# Reading a nanobody interface on a bacterial monooxygenase

An arginine projects from a helix of the target, an antibiotic biosynthesis monooxygenase from Pseudomonadota. It offers a nanobody both a charged tip to pair with and a long stem to lie against.

Target sequence: MSAFNVVRFRVKPGQEAAFVDAHRDLAPAWPGLRRFALVQTGASSFCLIGEWQDMASIAAARPAMGAQLDRFRALLEDLGGGLGVTDPVSGEAVLEVQQVSAPTGP

Starting nanobody: QLQLVESGGGLVQAGGSLRLSCTASGSTYEMGWFRQGPGKEREFVAVIIVVIGKTYYVDSVKGRFTISRDNAKNTLYLQMNSLKSEDTAVYYCAAVKDRGSTTYYWGKGTRVTVSS

A model of the two together, with the target as the first chain:
């Protein structure tokens, strides 16, 4: 079963391009990461969505995630409510639906 | 300040068993074990998601190691069976205190040596 990790951020105004660039160069592959997307949800609000092979891959990657966060932490604003600069959730998928393209004739 | 104290490490012959323990000073969201062998980077071993009780393992220990937790004692266990020389490492307890935390708290480690 796939697992997903979702992290919300608020970026300091004017630092949005630098924040996106910090995620562009994930040169070393993180074991078990299948893909990720950095989604802009407001002028300075972003959501990172990672799809992983399994929950074990997410757990194993937490030290690397912390190190990566430290590289761009200065670009982030506090989210309030005791969250600090990130609002992370993660979990194993309990339902996955894949749409299959209709076959085309010969 | 979450504190984690490991115990149960030692010297054991290949094929033997050990049980590691880790006691947390407060509540946790996620707890797990990592290990660092001689000259190697620290690697993931196993994790339990405390709220739902689900467990996950690195492939190399599946079927040999069992992670479990005593919720009343805030104590994490790692039952290690069929030990191999490759399992020789310092084993570290790791924990996430709450959902909003992005970093592990770490114990000081307990040494496991598997002799042939």
């Amino acid at each position: 079963m796939s697992a997903f990790n979702v992290v919300r951020f608020r970026v300091k105004p004017g630092q949005e391009a630098a924040f996106v660039d910090a995620h562009r160069d994930l040169a070393p592959a993180w074991p078990g990461l299948r893909r990720f997307a950095l989604v802009q949800t407001g002028a300075s609000s972003f959501c990172l969505i990672g799809e992983w092979q399994d929950m074990a891959s997410i757990a194993a990657a937490r030290p690397a995630m912390g190190a990566q966060l430290d590289r761009f932490r200065a670009l982030l604003e506090d989210l309030g409510g005791g969250l600090g600069v990130t609002d992370p959730v993660s979990g194993e998928a309990v339902l996955e639906v894949q749409q299959v393209s209709a076959p085309t004739g010969p | 300040q979450l504190q984690l104290v490991e115990s149960g490490g030692g010297l054991v012959q290949a094929g033997g068993s050990l049980r590691l323990s880790c006691t947390a000073s407060g509540s946790t969201y996620e707890m797990g074990w990592f290990r660092q062998g001689p000259g190697k980077e620290r690697e993931f071993v196993a994790v339990i998601i405390v709220v739902i009780g689900k467990t996950y393992y690195v492939d190399s220990v599946k079927g040999r190691f069992t992670i479990s937790r005593d919720n009343a004692k805030n104590t994490l266990y790692l039952q290690m069976n069929s030990l191999k020389s490759e399992d020789t490492a310092v084993y570290y307890c790791a924990a996430v205190k709450d959902r909003g935390s992005t970093t592990y708290y770490w114990g000081k480690g307990t040494r496991v040596t598997v002799s042939s």

That arginine is the target's R62, and the starting binder surrounds it with E30, V96 and Y104. Numbering runs sequentially along each chain rather than by an antibody scheme. Every structure and every verdict on binding here is computed, not measured.

Each variant makes one substitution in the binder. It is built from the best design so far and compared with it.

## The R62 helix and its surroundings

Problem: What happens with Y to R at position 104?

Solution: The modelled interface deteriorates sharply. Tyrosine rests against the target's R62 and P63 and hydrogen bonds to the backbone of its A59, whereas the arginine variant cannot be placed reliably. Losing the ring and bringing a positive charge near R62 probably both contribute.

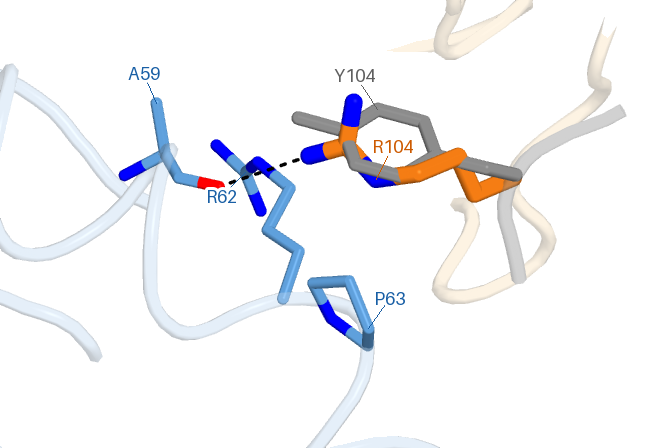
Y to R at position 104, with the old side chain gray, the new one orange and target A59, R62 and P63 blue. These views use one predicted model apiece and draw its polar contacts as dashes; only those that persist from model to model count as bonds in the text.

Problem: How does Y to N at position 56 fare?

Solution: It is predicted to be severely damaging. This tyrosine covers target M55, A56 and E92 and hydrogen bonds to E92. Asparagine, though polar, lacks its reach and broad face, which may explain why no dependable pose emerges.

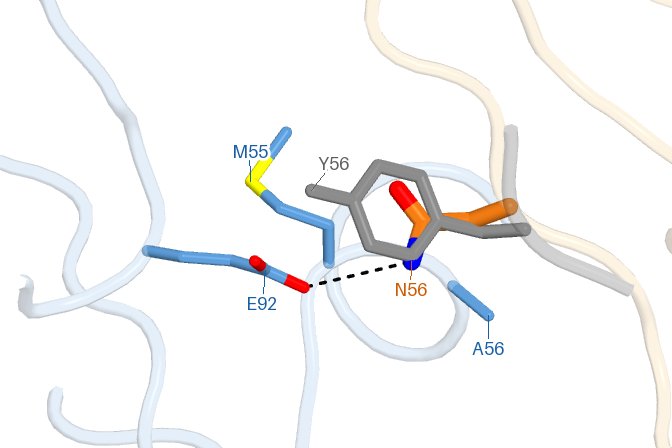
Y to N at position 56, beside target M55, A56 and E92.

Problem: What follows from E to Q at position 30?

Solution: The modelled interface deteriorates. Glutamate lies against target R62 and forms a salt bridge with it. Glutamine is similar in size but neutral, and the binder's placement becomes uncertain, suggesting that the charge matters.

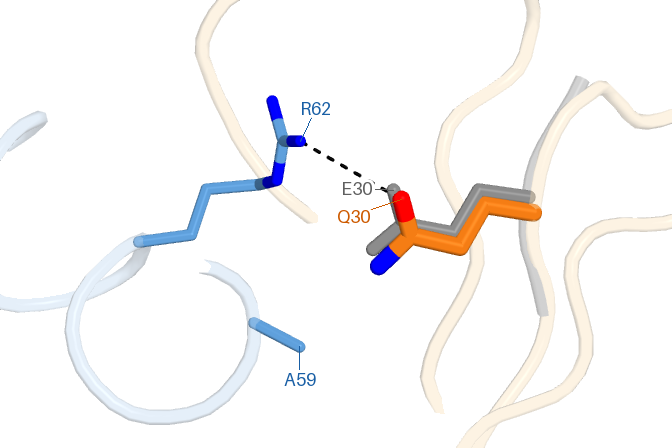
E to Q at position 30, near target A59 and R62.

Problem: What does an acid do, with Y to D at position 104?

Solution: The substitution is predicted to be damaging. Tyrosine's contacts with target A59, R62 and P63 give way to an unsettled pose. A charge complementary to R62 apparently cannot replace the ring and its hydroxyl.

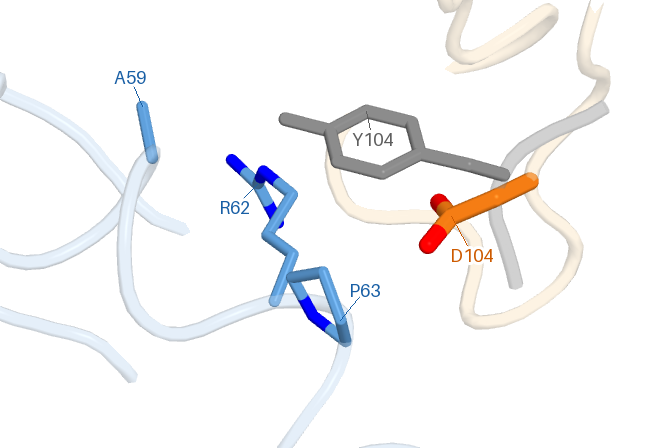
Y to D at position 104, with target A59, R62 and P63.

## The target's loop and strands

Problem: What comes of G to I at position 100?

Solution: The modelled interface improves, and I100 is carried forward. Glycine only grazes target L83, T86 and P88, while isoleucine settles against L83 and P88. Its branched hydrocarbon probably buries nonpolar surface that glycine leaves open.

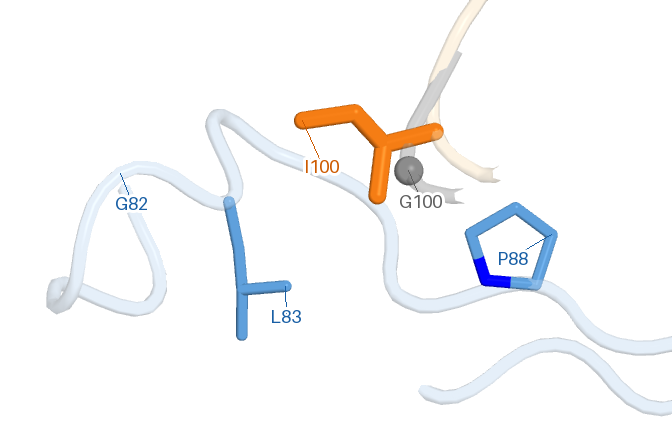
G to I at position 100, near target G82, L83 and P88.

Problem: Where does Y to S at position 56 lead?

Solution: It is predicted to be damaging. Serine still touches target M55 and A56 but loses both the packing and the hydrogen bond with target E92. Its hydroxyl presumably sits too close to the backbone to span the gap.

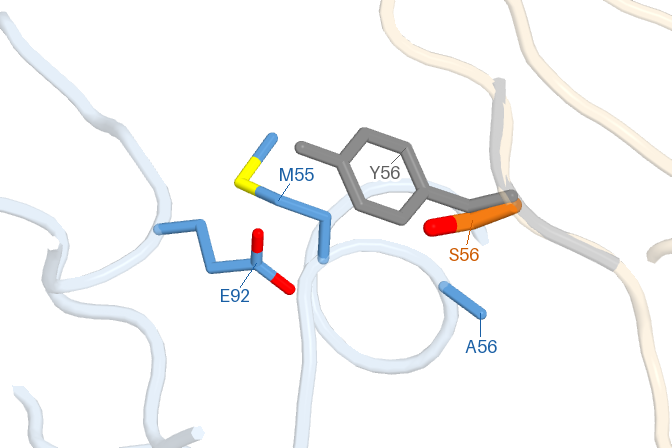
Y to S at position 56, with target M55, A56 and E92.

## The helical surface around D70

Problem: What is the effect of T to Y at position 103?

Solution: This is predicted to be advantageous, so Y103 joins I100 in the best design so far. Threonine has no lasting contact with the target. Tyrosine reaches target G66 and D70 and hydrogen bonds to D70 and R73, while the backbone of binder S101 gains a hydrogen bond to target R62. Having no side chain, G66 plausibly leaves room for a flat ring.

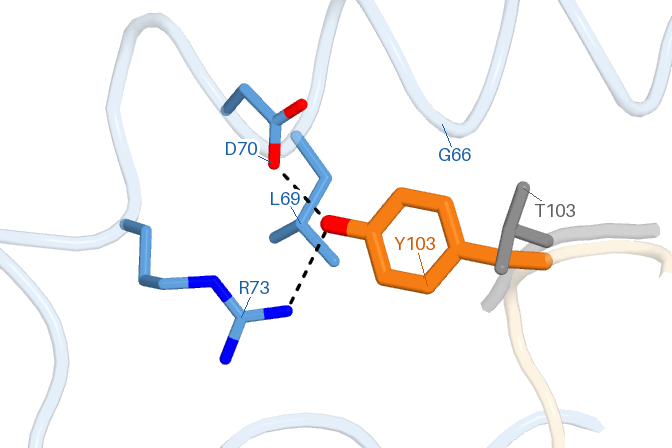
T to Y at position 103, facing target G66, L69, D70 and R73.

Problem: And Y to Q at position 103?

Solution: Here the modelled interface deteriorates. Glutamine merely brushes target D70, giving up tyrosine's packing and its hydrogen bonds to target D70 and R73. A polar tip on a flexible chain seems insufficient.

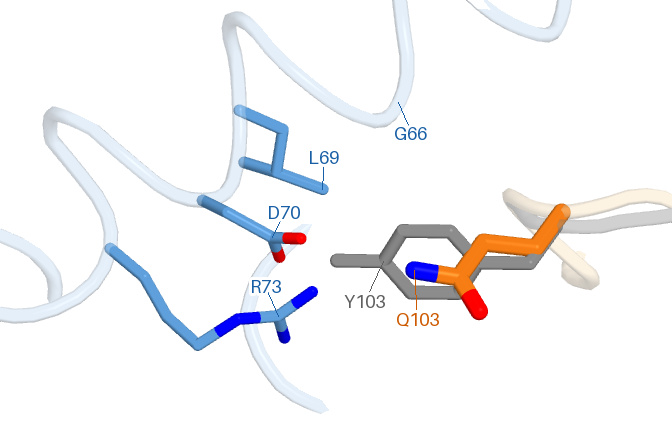
Y to Q at position 103, alongside target G66, L69, D70 and R73.

## Around the target's prolines, P88 and P63

Problem: How does the design respond to I to P at position 100?

Solution: The modelled interface deteriorates. Proline keeps target P88 but trades L83 for V89. Neighbouring binder R99 loses its salt bridge to target D87, its hydrogen bond to the P88 backbone and its contact with V89, bonding instead to the target's G82 backbone. New contacts from binder E30 to target R62 and binder T102 to target T86 do not compensate. Proline's rigid backbone may reshape the loop.

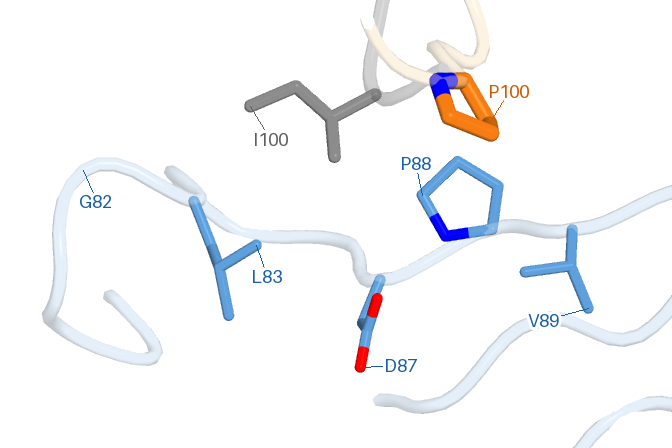
I to P at position 100, among target G82, L83, D87, P88 and V89.

Problem: What about Y to K at position 104?

Solution: Lysine is predicted to be highly damaging. Where tyrosine engages target A59, R62 and P63, this variant finds no trustworthy arrangement. As with arginine, a flexible cation seems a poor neighbour for R62.

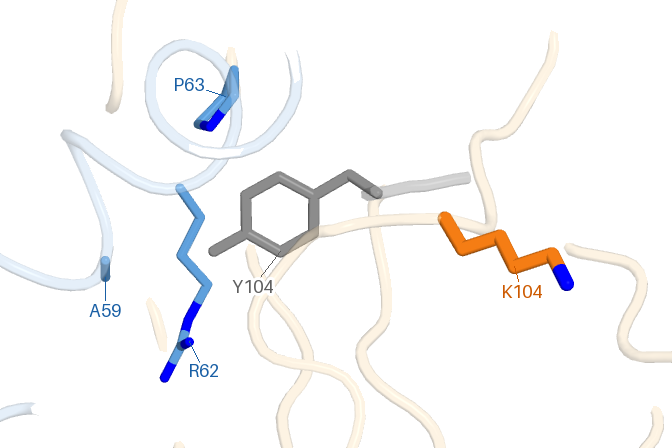
Y to K at position 104, near target A59, R62 and P63.

Problem: How does a nonpolar choice, Y to I at position 104, compare?

Solution: The modelled interface deteriorates. Isoleucine retains contact with target R62 and P63 but cannot hydrogen bond to A59. Binder E30 gains packing against R62, yet binder V96 and S101 lose their contacts with it, and binder Y103 leaves target G66. Nonpolar contact alone appears not to reproduce tyrosine's fit.

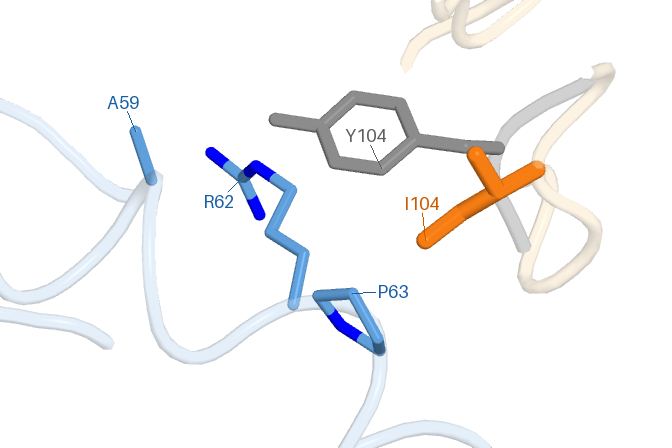
Y to I at position 104, beside target A59, R62 and P63.

Problem: What of another aromatic, Y to W at position 104?

Solution: It is predicted to be severely damaging. Tryptophan still meets target R62 and P63, but the hydrogen bond to target A59 disappears, as does binder S101's to R62. The larger ring may sit awkwardly, though the contacts do not fully explain so steep a fall.

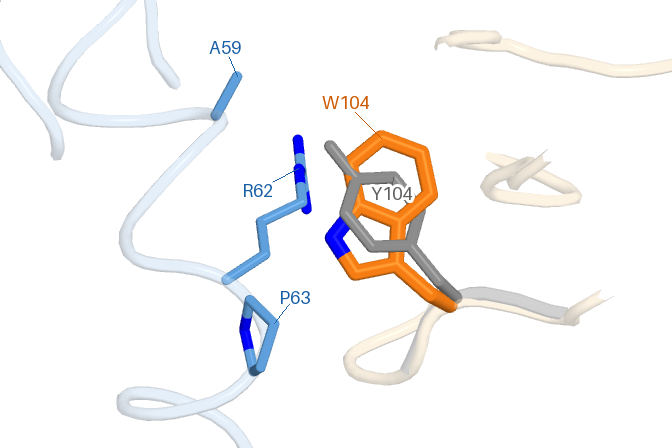
Y to W at position 104, facing target A59, R62 and P63.

## Along the binder's CDR3 loop

Problem: What results from R to W at position 99?

Solution: The modelled interface deteriorates greatly. In the best design so far, arginine forms a salt bridge with target D87, hydrogen bonds to the target's P88 backbone and leans on its V89. Tryptophan yields no convincing pose, probably because a bulky neutral ring cannot supply that polar network.

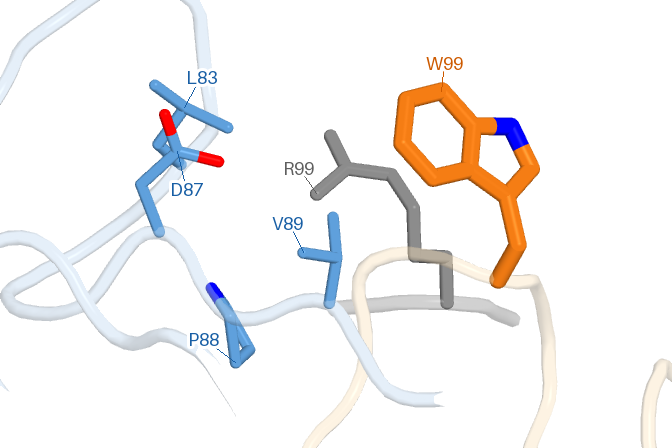
R to W at position 99, with target L83, D87, P88 and V89.

Problem: How does Y to A at position 103 turn out?

Solution: Alanine is predicted to be damaging. Contacts with target G66, D70 and R73 vanish, leaving a glancing touch on target R62, and binder S101 loses its backbone hydrogen bond to R62. Together with threonine and glutamine, this suggests that the position rewards tyrosine's reach and flat face.

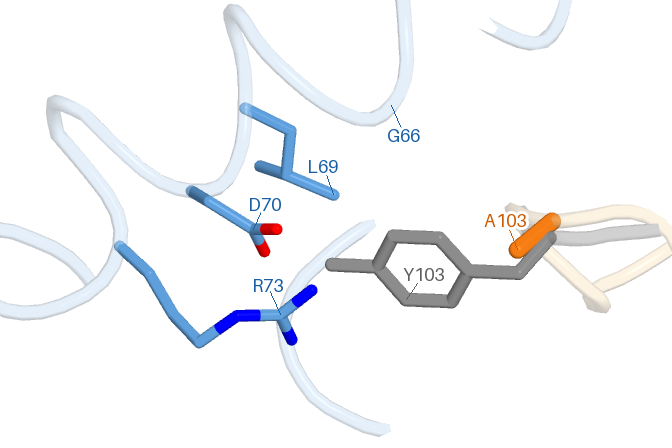
Y to A at position 103, near target G66, L69, D70 and R73.

Problem: What does T to F at position 102 bring?

Solution: It is predicted to be tolerated, leaving the interface about level, so T102 stays. Threonine touches target L69 and hydrogen bonds through its backbone to target R62. Phenylalanine keeps these and adds target V7, M65, G66, T86 and P88. Binder Y103 also reaches L69, but binder I100 loses P88. That loss may offset the gains, though the contacts leave the tie largely unexplained.

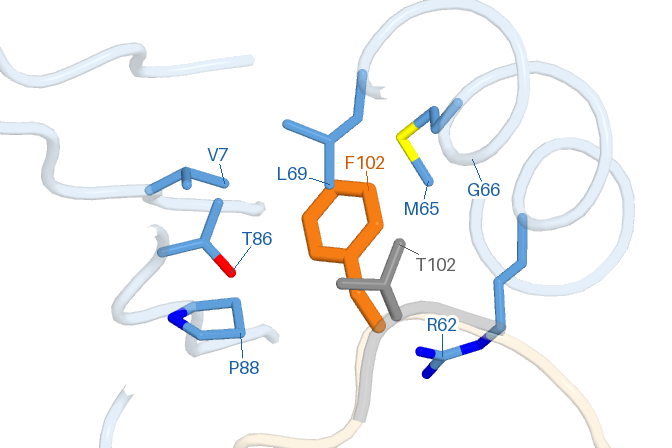
T to F at position 102, among target V7, R62, M65, G66, L69, T86 and P88.

## The side chain of target R62

Problem: What changes with V to L at position 96?

Solution: The modelled interface improves, and L96 is kept. Both side chains lie against target R62, so the contact changes appear elsewhere. Binder E30 gains packing on R62, binder T102 hydrogen bonds to target T86 and binder Y103 meets target L69, while binder S101 loses its backbone bond to R62. The longer leucine may subtly reseat the loop.

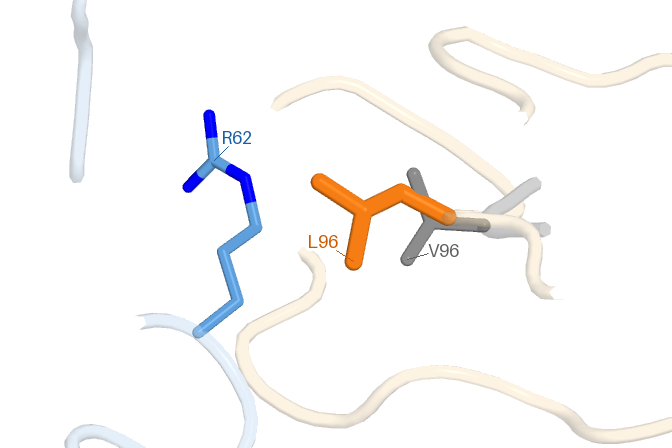
V to L at position 96, next to target R62.

Problem: What is the result of E to R at position 30?

Solution: The substitution is predicted to be strongly damaging. Glutamate's packing and salt bridge with target R62 are replaced by an unreliable pose. Like charges probably repel, consistent with the milder setback from neutral glutamine.

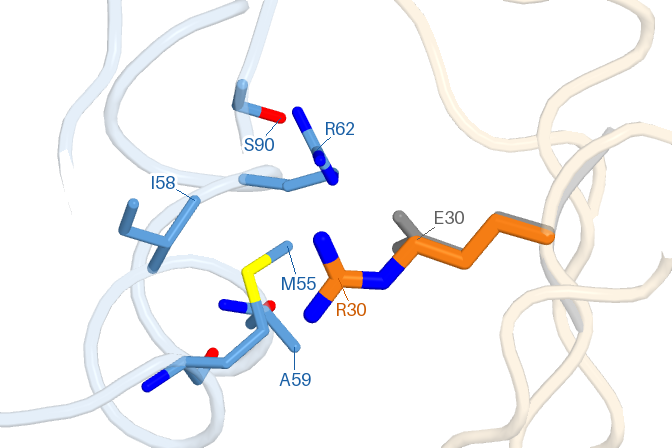
E to R at position 30, laid onto the earlier design's pose, with target M55, I58, A59, R62 and S90.

## The whole interface

The best design overall combines I100, Y103 and L96. Its interface is modelled with confidence and is predicted to be far better than the starting one.

Final nanobody: QLQLVESGGGLVQAGGSLRLSCTASGSTYEMGWFRQGPGKEREFVAVIIVVIGKTYYVDSVKGRFTISRDNAKNTLYLQMNSLKSEDTAVYYCAALKDRISTYYYWGKGTRVTVSS

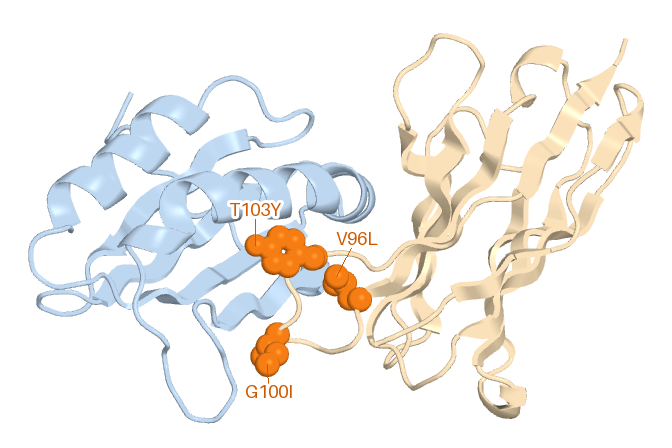
The final complex, with the target pale blue, the binder pale orange and side chains that differ from the start as orange spheres.

The predictions favor a binder that surrounds target R62 with an acid at position 30, leucine at 96 and tyrosine at 104, which also bonds to the target's A59 backbone. They favor tyrosine at 56 for target E92 and at 103 for target D70 and R73, arginine at 99 for target D87, and a branched nonpolar residue at 100 for target L83 and P88. Binder F34, F44, V47 and W106 cover the target's helical alanines and P63, and binder K54 pairs with target E92, although no variant tests these.

Position 102 accepts threonine or phenylalanine. The choices to avoid, on these predictions, are positive charge at 30 or 104, loss of charge at 30 or 99, proline at 100, and replacements for the interface tyrosines that keep only part of their chemistry.